A helical minibinder against a Chloroflexota lipoyl-binding domain protein

The starting design is a 71-residue helical minibinder, and it finds no well-defined position on its target, a lipoyl-binding domain-containing protein from Chloroflexota. Every structure and outcome here is a computed prediction, and none has been measured at the bench.

Target sequence: MKTIIGVEPPMIEVYAPKLFPTLSIYDTLTVEKWYVEENDVIQPGDLLVSLETPPGFFDIPTPPSITAPHHVIQILVAEGDQARLGDLLIRLEPFSVNEQA

Starting binder: QSRMEKILEALRELLEKDLSEEEFEEIMKELENGEVDDSLFKRVMKLLSEEDRKDFKMLFNFMKKQVEESQ

Modelled complex:
């Protein structure tokens, strides 16, 4: 297979999700707790953040597309702050094995 | 508005989409009475579209938690 690849950093951006995809009633979320910090290296399946909604709390894990360690580049919404549906919450970047040494 | 009222508001929106008027009224009456048992859960799951079942499960679990905390 021959593929021409434009070389961009594979930044992974995690947005405030539509936690109830079939409902129209929740415009804002509150960040209850971050389980990670900027500059952390995270593993697939690690929890990122707990979000508070009017009916209850949701834990958000790393996206299922993440299958390798990632570096937390930036957290954009602090604990206790609100995010609107679709706001960017956190930026991740693949963690290079060569950078471990 | 209490967290229980927020949950019921969300359930009303969800169930209205999938249920007949008769089913909707009957089930909402049971939910509003706090009758959050496995029988009701299974009955509603059978009536919902596949896409609505995930949201219902989450809301129903939140309601059960609220009822337990009030006891």
């Amino acid at each position: 297979m021959k593929t021409i690849i434009g070389v961009e950093p594979p930044m992974i951006e995690v947005y405030a999700p539509k936690l109830f995809p079939t409902l129209s009633i929740y415009d804002t979320l509150t960040v209850e707790k971050w389980y990670v910090e900027e500059n952390d290296v995270i593993q697939p399946g690690d929890l990122l953040v707990s979000l508070e909604t009017p009916p209850g709390f949701f834990d958000i894990p790393t996206p299922p597309s993440i299958t390798a360690p990632h570096h937390v580049i930036q957290i954009l919404v602090a604990e206790g702050d609100q995010a609107r549906l679709g706001d960017l919450l956190i930026r991740l970047e693949p963690f290079s094995v060569n950078e471990q040494a | 508005q209490s967290r229980m009222e927020k949950i019921l508001e969300a359930l009303r929106e969800l169930l209205e989409k999938d249920l007949s008027e008769e089913e909707f009224e009957e089930i909402m009456k049971e939910l509003e009475n706090g009758e959050v048992d496995d029988s009701l859960f299974k009955r509603v799951m059978k009536l919902l579209s596949e896409e609505d079942r995930k949201d219902f499960k989450m809301l129903f679990n939140f309601m059960k938690k609220q009822v337990e905390e009030s006891q």

Each design mutates the running best, initially this starting sequence, and is compared with it.

R3K, in the binder's first helix, ranks worse. Lysine keeps the positive charge but gives up arginine's broad, hydrogen-bonding guanidinium group. Neither version settles on the target, so there are no contacts to explain the difference.

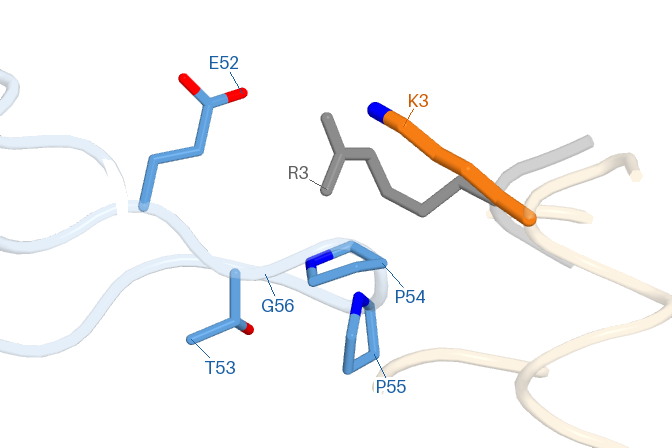
R3K near target Glu52, Thr53, Pro54, Pro55 and Gly56, with the old side chain in gray, the new one in orange and the target's residues in blue. In every panel, a dashed line is a polar contact in that particular model; the description keeps to bonds found in a majority of the models.

K17G/F62S is inferior by the score. It removes a lysine side chain from the first helix and an aromatic ring from the fourth. Both replacements are less favorable in a helix, but with the binder still unplaced and two changes made together, the cause stays open.

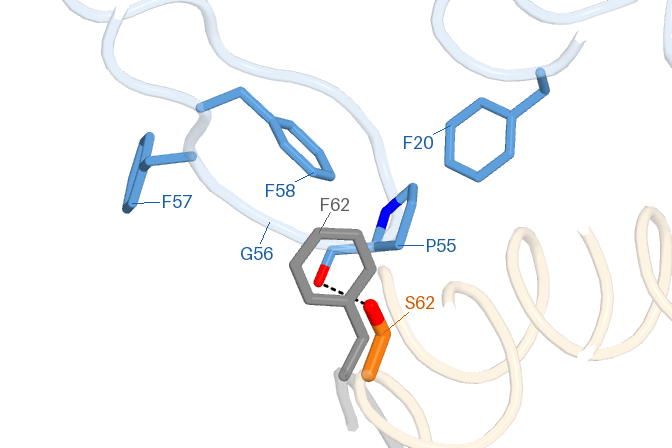
F62S with target Phe20, Pro55, Gly56, Phe57 and Phe58.

K6H, in the first helix, ranks far better and becomes the running best. The binder now takes up a defined position, with His6 lying against the target's Pro54 and Pro55 and its backbone hydrogen-bonding to target Tyr26. Any residue has a backbone, so the gain more likely comes from the side chain: a compact, largely neutral ring should suit a pair of prolines better than a long, charged lysine.

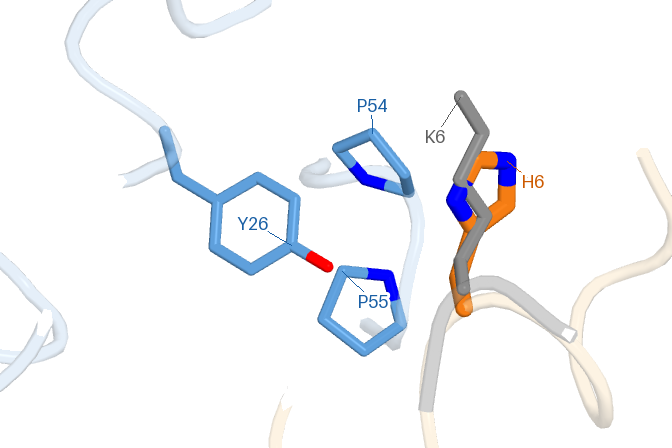
K6H with target Tyr26, Pro54 and Pro55.

E35D leaves predicted affinity essentially unchanged and is not kept. This binder residue sits in a loop and makes no lasting contact with the target as either acid, so shortening it by one methylene has little to disturb.

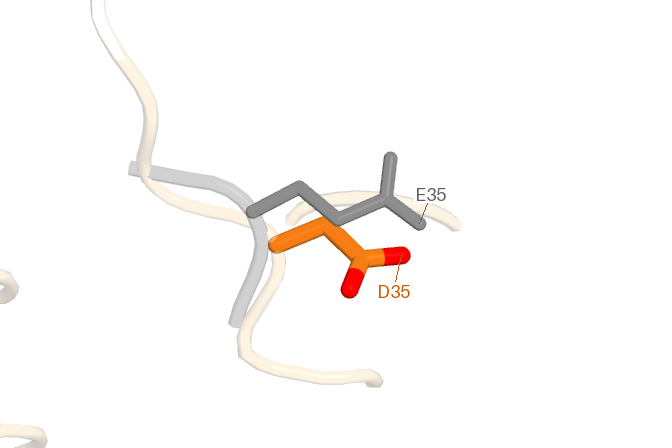
E35D, with no target residue close enough to be drawn.

With A10G, predicted affinity rises sharply, and this design takes over as the running best. Ala10, in the first helix, touches the target's Tyr26, whereas Gly10 hydrogen-bonds to that tyrosine through its backbone. The binder's Glu9 also reaches target Ile25, while its His6 loses Pro55 and its Glu51 loses Thr22. Glycine usually costs helix stability, but here removing the methyl group seems to let the tyrosine come right up to the main chain.

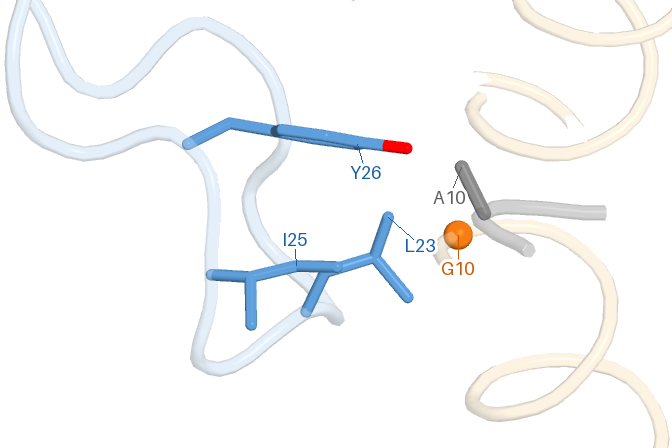
A10G with target Leu23, Ile25 and Tyr26.

R3E is predicted to be very harmful. In the running best, the binder's Arg3 forms a salt bridge with target Glu52, hydrogen-bonds to the backbone of target Thr53 and Pro54, and rests against Pro55 and Gly56. With glutamate, the binder no longer docks convincingly. An acid would be expected to repel Glu52, and it cannot donate hydrogen bonds to backbone carbonyls.

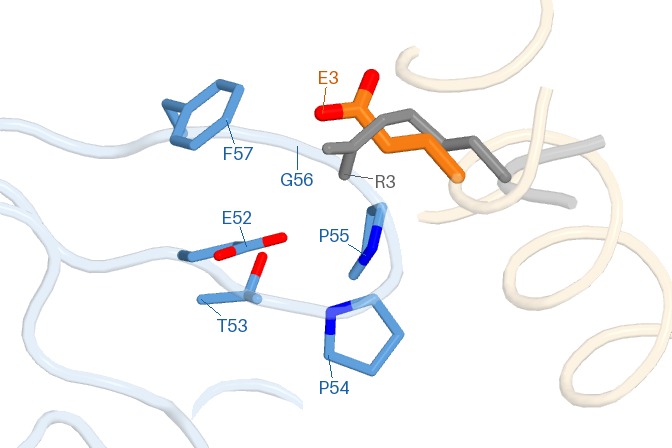
R3E with target Glu52, Thr53, Pro54, Pro55, Gly56 and Phe57.

F62H ranks far worse. The binder's Phe62, in the fourth helix, covers target Pro55, Gly56 and Phe58. Histidine keeps the latter two and picks up Phe57, but loses Pro55. A smaller, more polar ring is probably a poorer cover for this nonpolar patch.

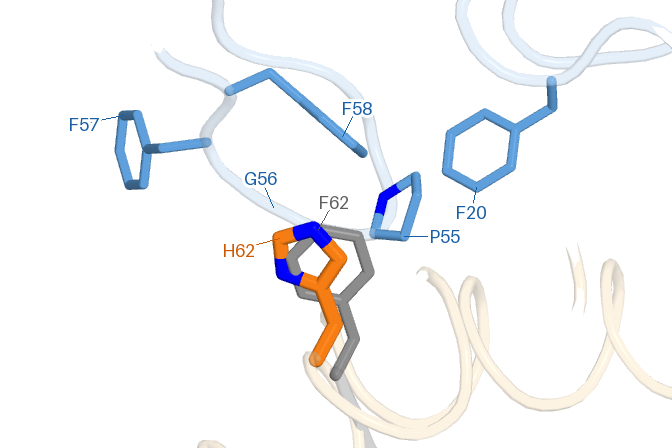
F62H with target Phe20, Pro55, Gly56, Phe57 and Phe58.

Predicted affinity falls steeply with L59F/K65Y. Both mutations lie in the fourth helix, where Leu59 nestles against target Phe20 and Pro55 and Lys65 has no regular partner on the target. The variant has no reliable binding position. Crowding by the larger ring at 59 is a plausible cause, although the two mutations cannot be separated.

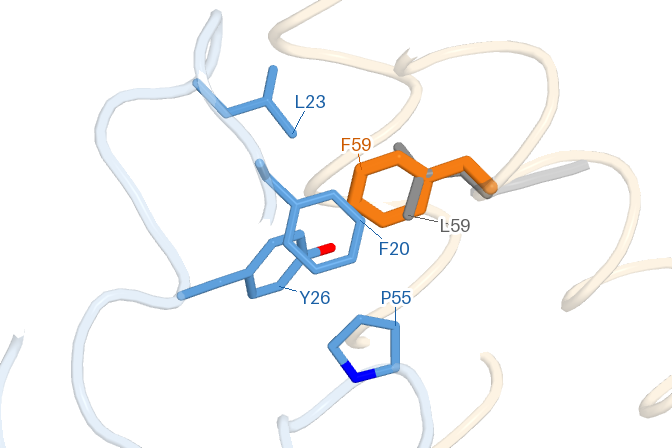
L59F, laid onto the earlier design's pose, with target Phe20, Leu23, Tyr26 and Pro55.

D52H is predicted to be harmless but brings no gain, so the running best stands. The binder's Asp52, in the fourth helix, hydrogen-bonds to target Thr22, and histidine simply leans on the same threonine. That hydrogen bond appears to be replaceable.

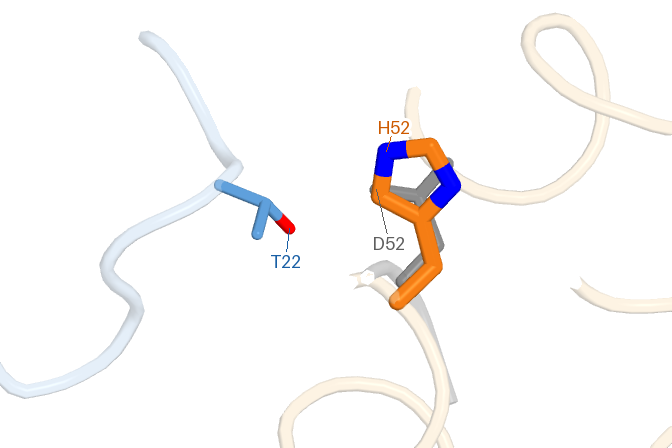
D52H with target Thr22.

L59A is far inferior by the score. Alanine loses the leucine's contacts with target Phe20 and Pro55 and makes no lasting ones of its own. The interface also shifts: the binder's Asp55 gains contact and a hydrogen bond with target Leu23, while its Glu13 lets go of target Ser24. This single mutation suggests that Leu59 fills a hydrophobic space that a methyl group leaves empty.

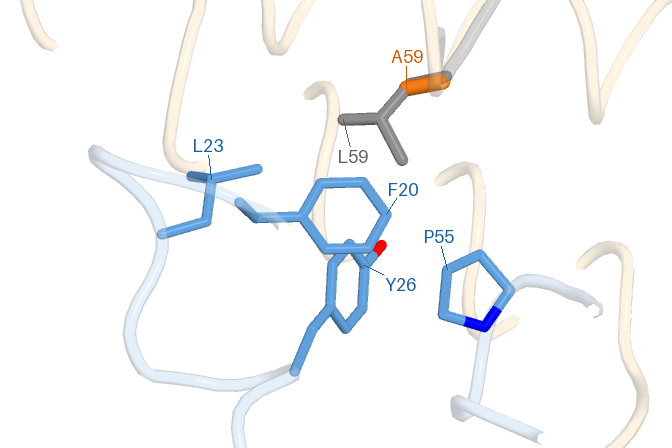
L59A with target Phe20, Leu23, Tyr26 and Pro55.

G10V ranks much worse. Valine touches target Leu23 and Tyr26, but the hydrogen bond from the binder's backbone at 10 to Tyr26 disappears. The binder's His6 now bonds to that tyrosine by its side chain instead of its backbone, and adds contact with it and with Pro55. Binder Glu9 loses target Ile25, and binder Glu13 loses its bond to the Ser24 backbone. Alanine and valine both fall well short of glycine, which suggests that a side chain here holds the helix away from Tyr26.

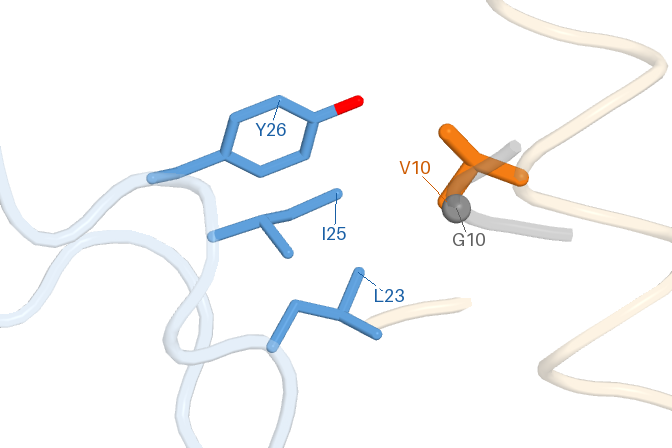
G10V with target Leu23, Ile25 and Tyr26.

E13G/K17L brings a large fall in predicted affinity. In the first helix, Glu13 lies against target Leu23 and Ser24 and hydrogen-bonds to the serine's side chain and backbone, while Lys17 bonds to the backbone of target Thr22. The variant has no stable placement. Lost contact surface or a second glycine loosening the helix could be responsible, and the leucine may contribute too.

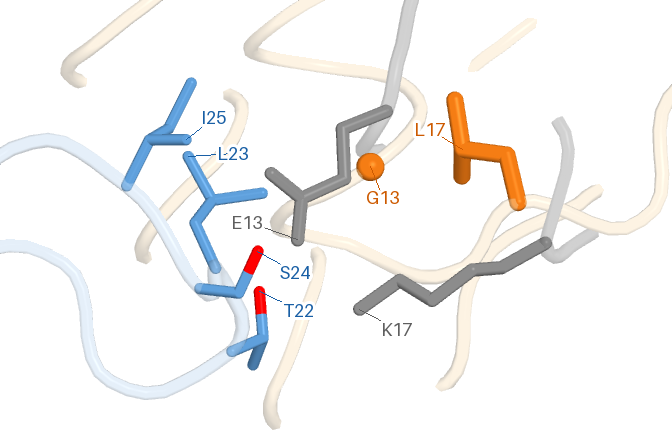
E13G/K17L, laid onto the earlier design's pose, with target Thr22, Leu23, Ser24 and Ile25.

E9T/G10Q is predicted to be strongly harmful. The binder's Glu9 contact with target Ile25 and the Gly10 bond to target Tyr26 give way to an uncertain complex. Glutamine puts bulk where even alanine seemed too much, though threonine, a poor helix former, may share the blame.

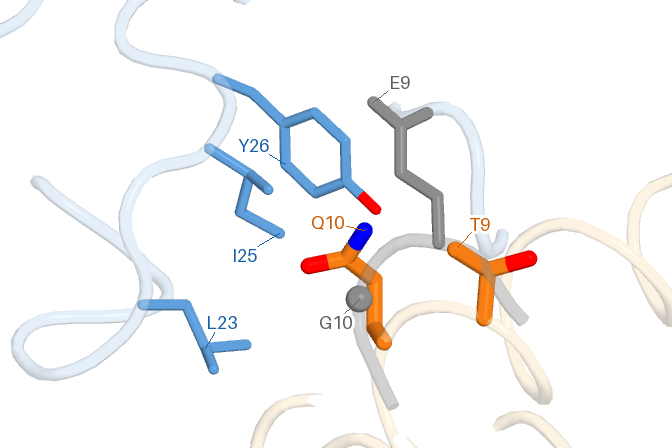
E9T/G10Q with target Leu23, Ile25 and Tyr26.

E9W ranks far below the running best. Tryptophan touches target Ile25 just as the binder's glutamate does, so the contacts do not explain the drop. The wide, rigid ring may be awkward to fit so near the close approach at binder Gly10.

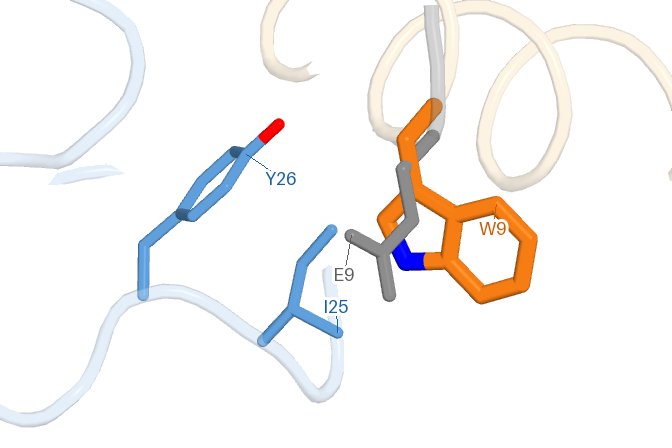
E9W with target Ile25 and Tyr26.

E13I/I27L is superior by the score and is carried forward as the running best. The binder's Ile13 gives up the hydrogen bonds to target Ser24 and lies against Leu23 and Ile25, a natural match of aliphatic side chains. Position 27, in the second helix, stays clear of the target before and after. In the fourth helix, Glu51 regains target Thr22, Lys54 reaches Pro21, and Asp55 bonds to the Leu23 backbone while easing off Thr22. The binder's Lys17 loses its bond to Thr22 as well, so the polar contacts at 13 and 17 look dispensable. Ile13 is the likelier source of the gain, but neither mutation is tested alone.

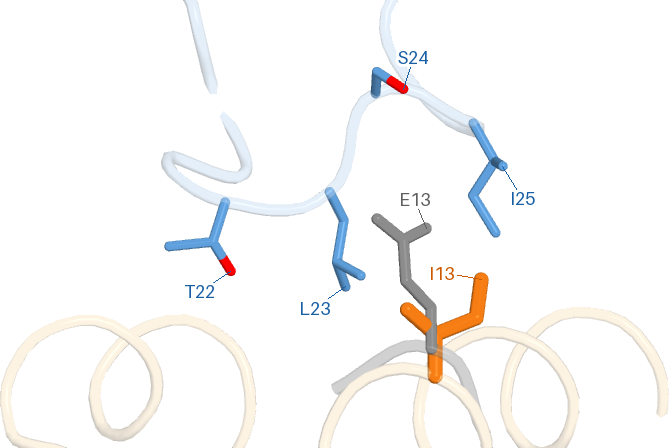
E13I with target Thr22, Leu23, Ser24 and Ile25.

With F62Y, predicted affinity falls. The binder's tyrosine keeps target Pro55 and Gly56, adds Phe20 and Phe57, and hydrogen-bonds to the Phe57 backbone, but it loses target Phe58. The hydroxyl may draw the ring away from its better seat. Like histidine, it suggests that polarity is unwelcome here, even when it brings new contacts.

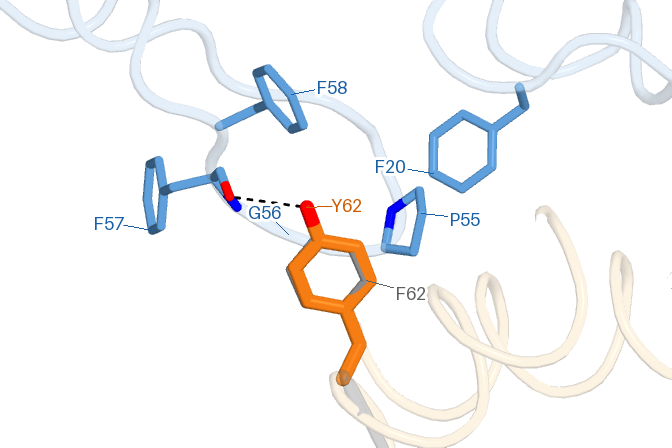
F62Y with target Phe20, Pro55, Gly56, Phe57 and Phe58.

H6Q/L59E is greatly inferior by the score. In the running best, the binder's His6 touches target Pro54 and bonds to Tyr26 through its backbone, and its Leu59 sits among target Phe20, Tyr26 and Pro55. The variant cannot be placed with any certainty. Burying a carboxylate among those rings should be costly, and losing the histidine ring may add to the damage.

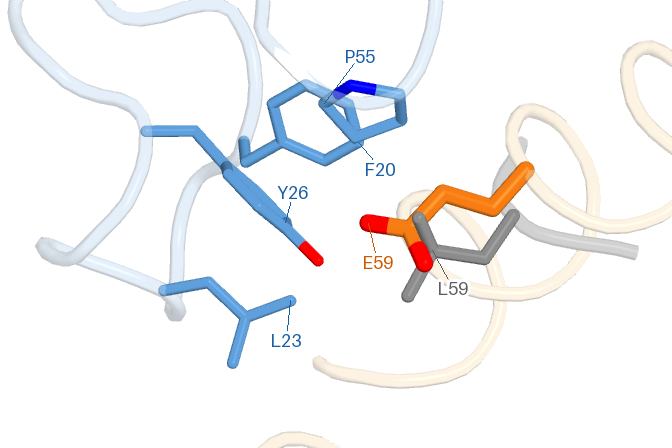
L59E, laid onto the earlier design's pose, with target Phe20, Leu23, Tyr26 and Pro55.

E9R ranks about level with the running best and is not adopted. Arginine contacts target Ile25 as the binder's glutamate does. Since reversing the charge matters so little, the contact probably relies on the flexible aliphatic stem that both have and tryptophan lacks.

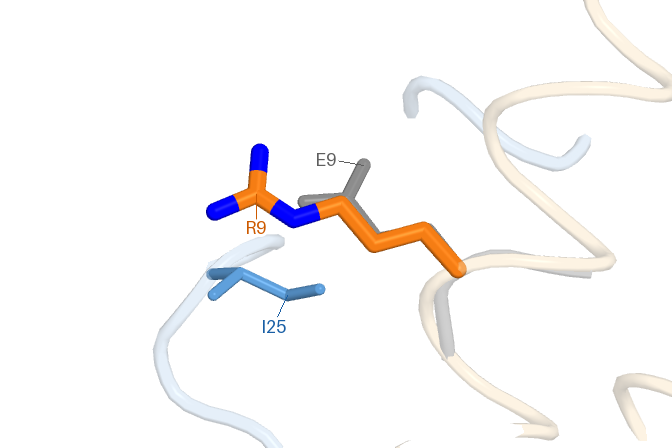
E9R with target Ile25.

The best design overall is therefore K6H/A10G/E13I/I27L, which ranks far better than the start and has a confidently predicted interface.

Final binder: QSRMEHILEGLRILLEKDLSEEEFEELMKELENGEVDDSLFKRVMKLLSEEDRKDFKMLFNFMKKQVEESQ

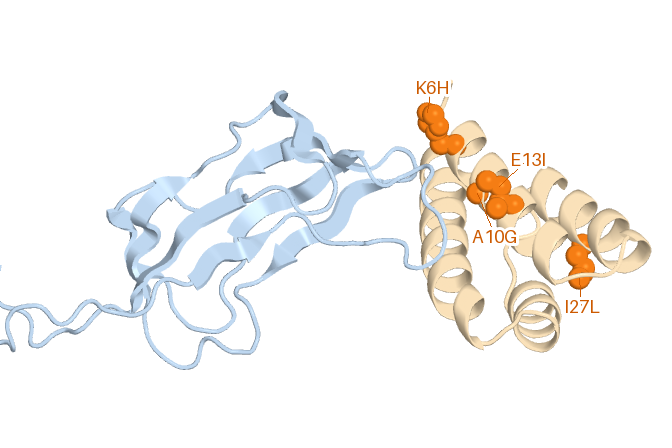
The final complex, with the target in pale blue, the binder in pale orange and the side chains that differ from the start as orange spheres.

The predictions favor two helices laid over a largely nonpolar site, made of the target's loop from Leu19 to Tyr26 and its stretch from Glu52 to Phe58. On the binder's first helix, they favor arginine at 3 facing target Glu52, histidine at 6 beside Pro54, and glycine at 10 to admit Tyr26. Isoleucine at 13, tested only alongside I27L, appears to suit Leu23 and Ile25, while binder Ile7 and Leu14 add nonpolar contacts with target Pro55 and Leu23.

On the fourth helix, they favor leucine at 59 among target Phe20, Tyr26 and Pro55, and phenylalanine at 62 over Pro55, Gly56 and Phe58. Binder Met58 meets target Phe20 and Phe58, and binder Asp55 hydrogen-bonds to Thr22 and Leu23, though neither is varied. Binder position 9 accepts a flexible side chain of either charge, and 52 accepts aspartate or histidine. The choices predicted to weaken binding are an acid at 3, tryptophan at 9, a side chain at 10, a polar ring at 62, and alanine at 59, where a larger ring or a charge is also suspect.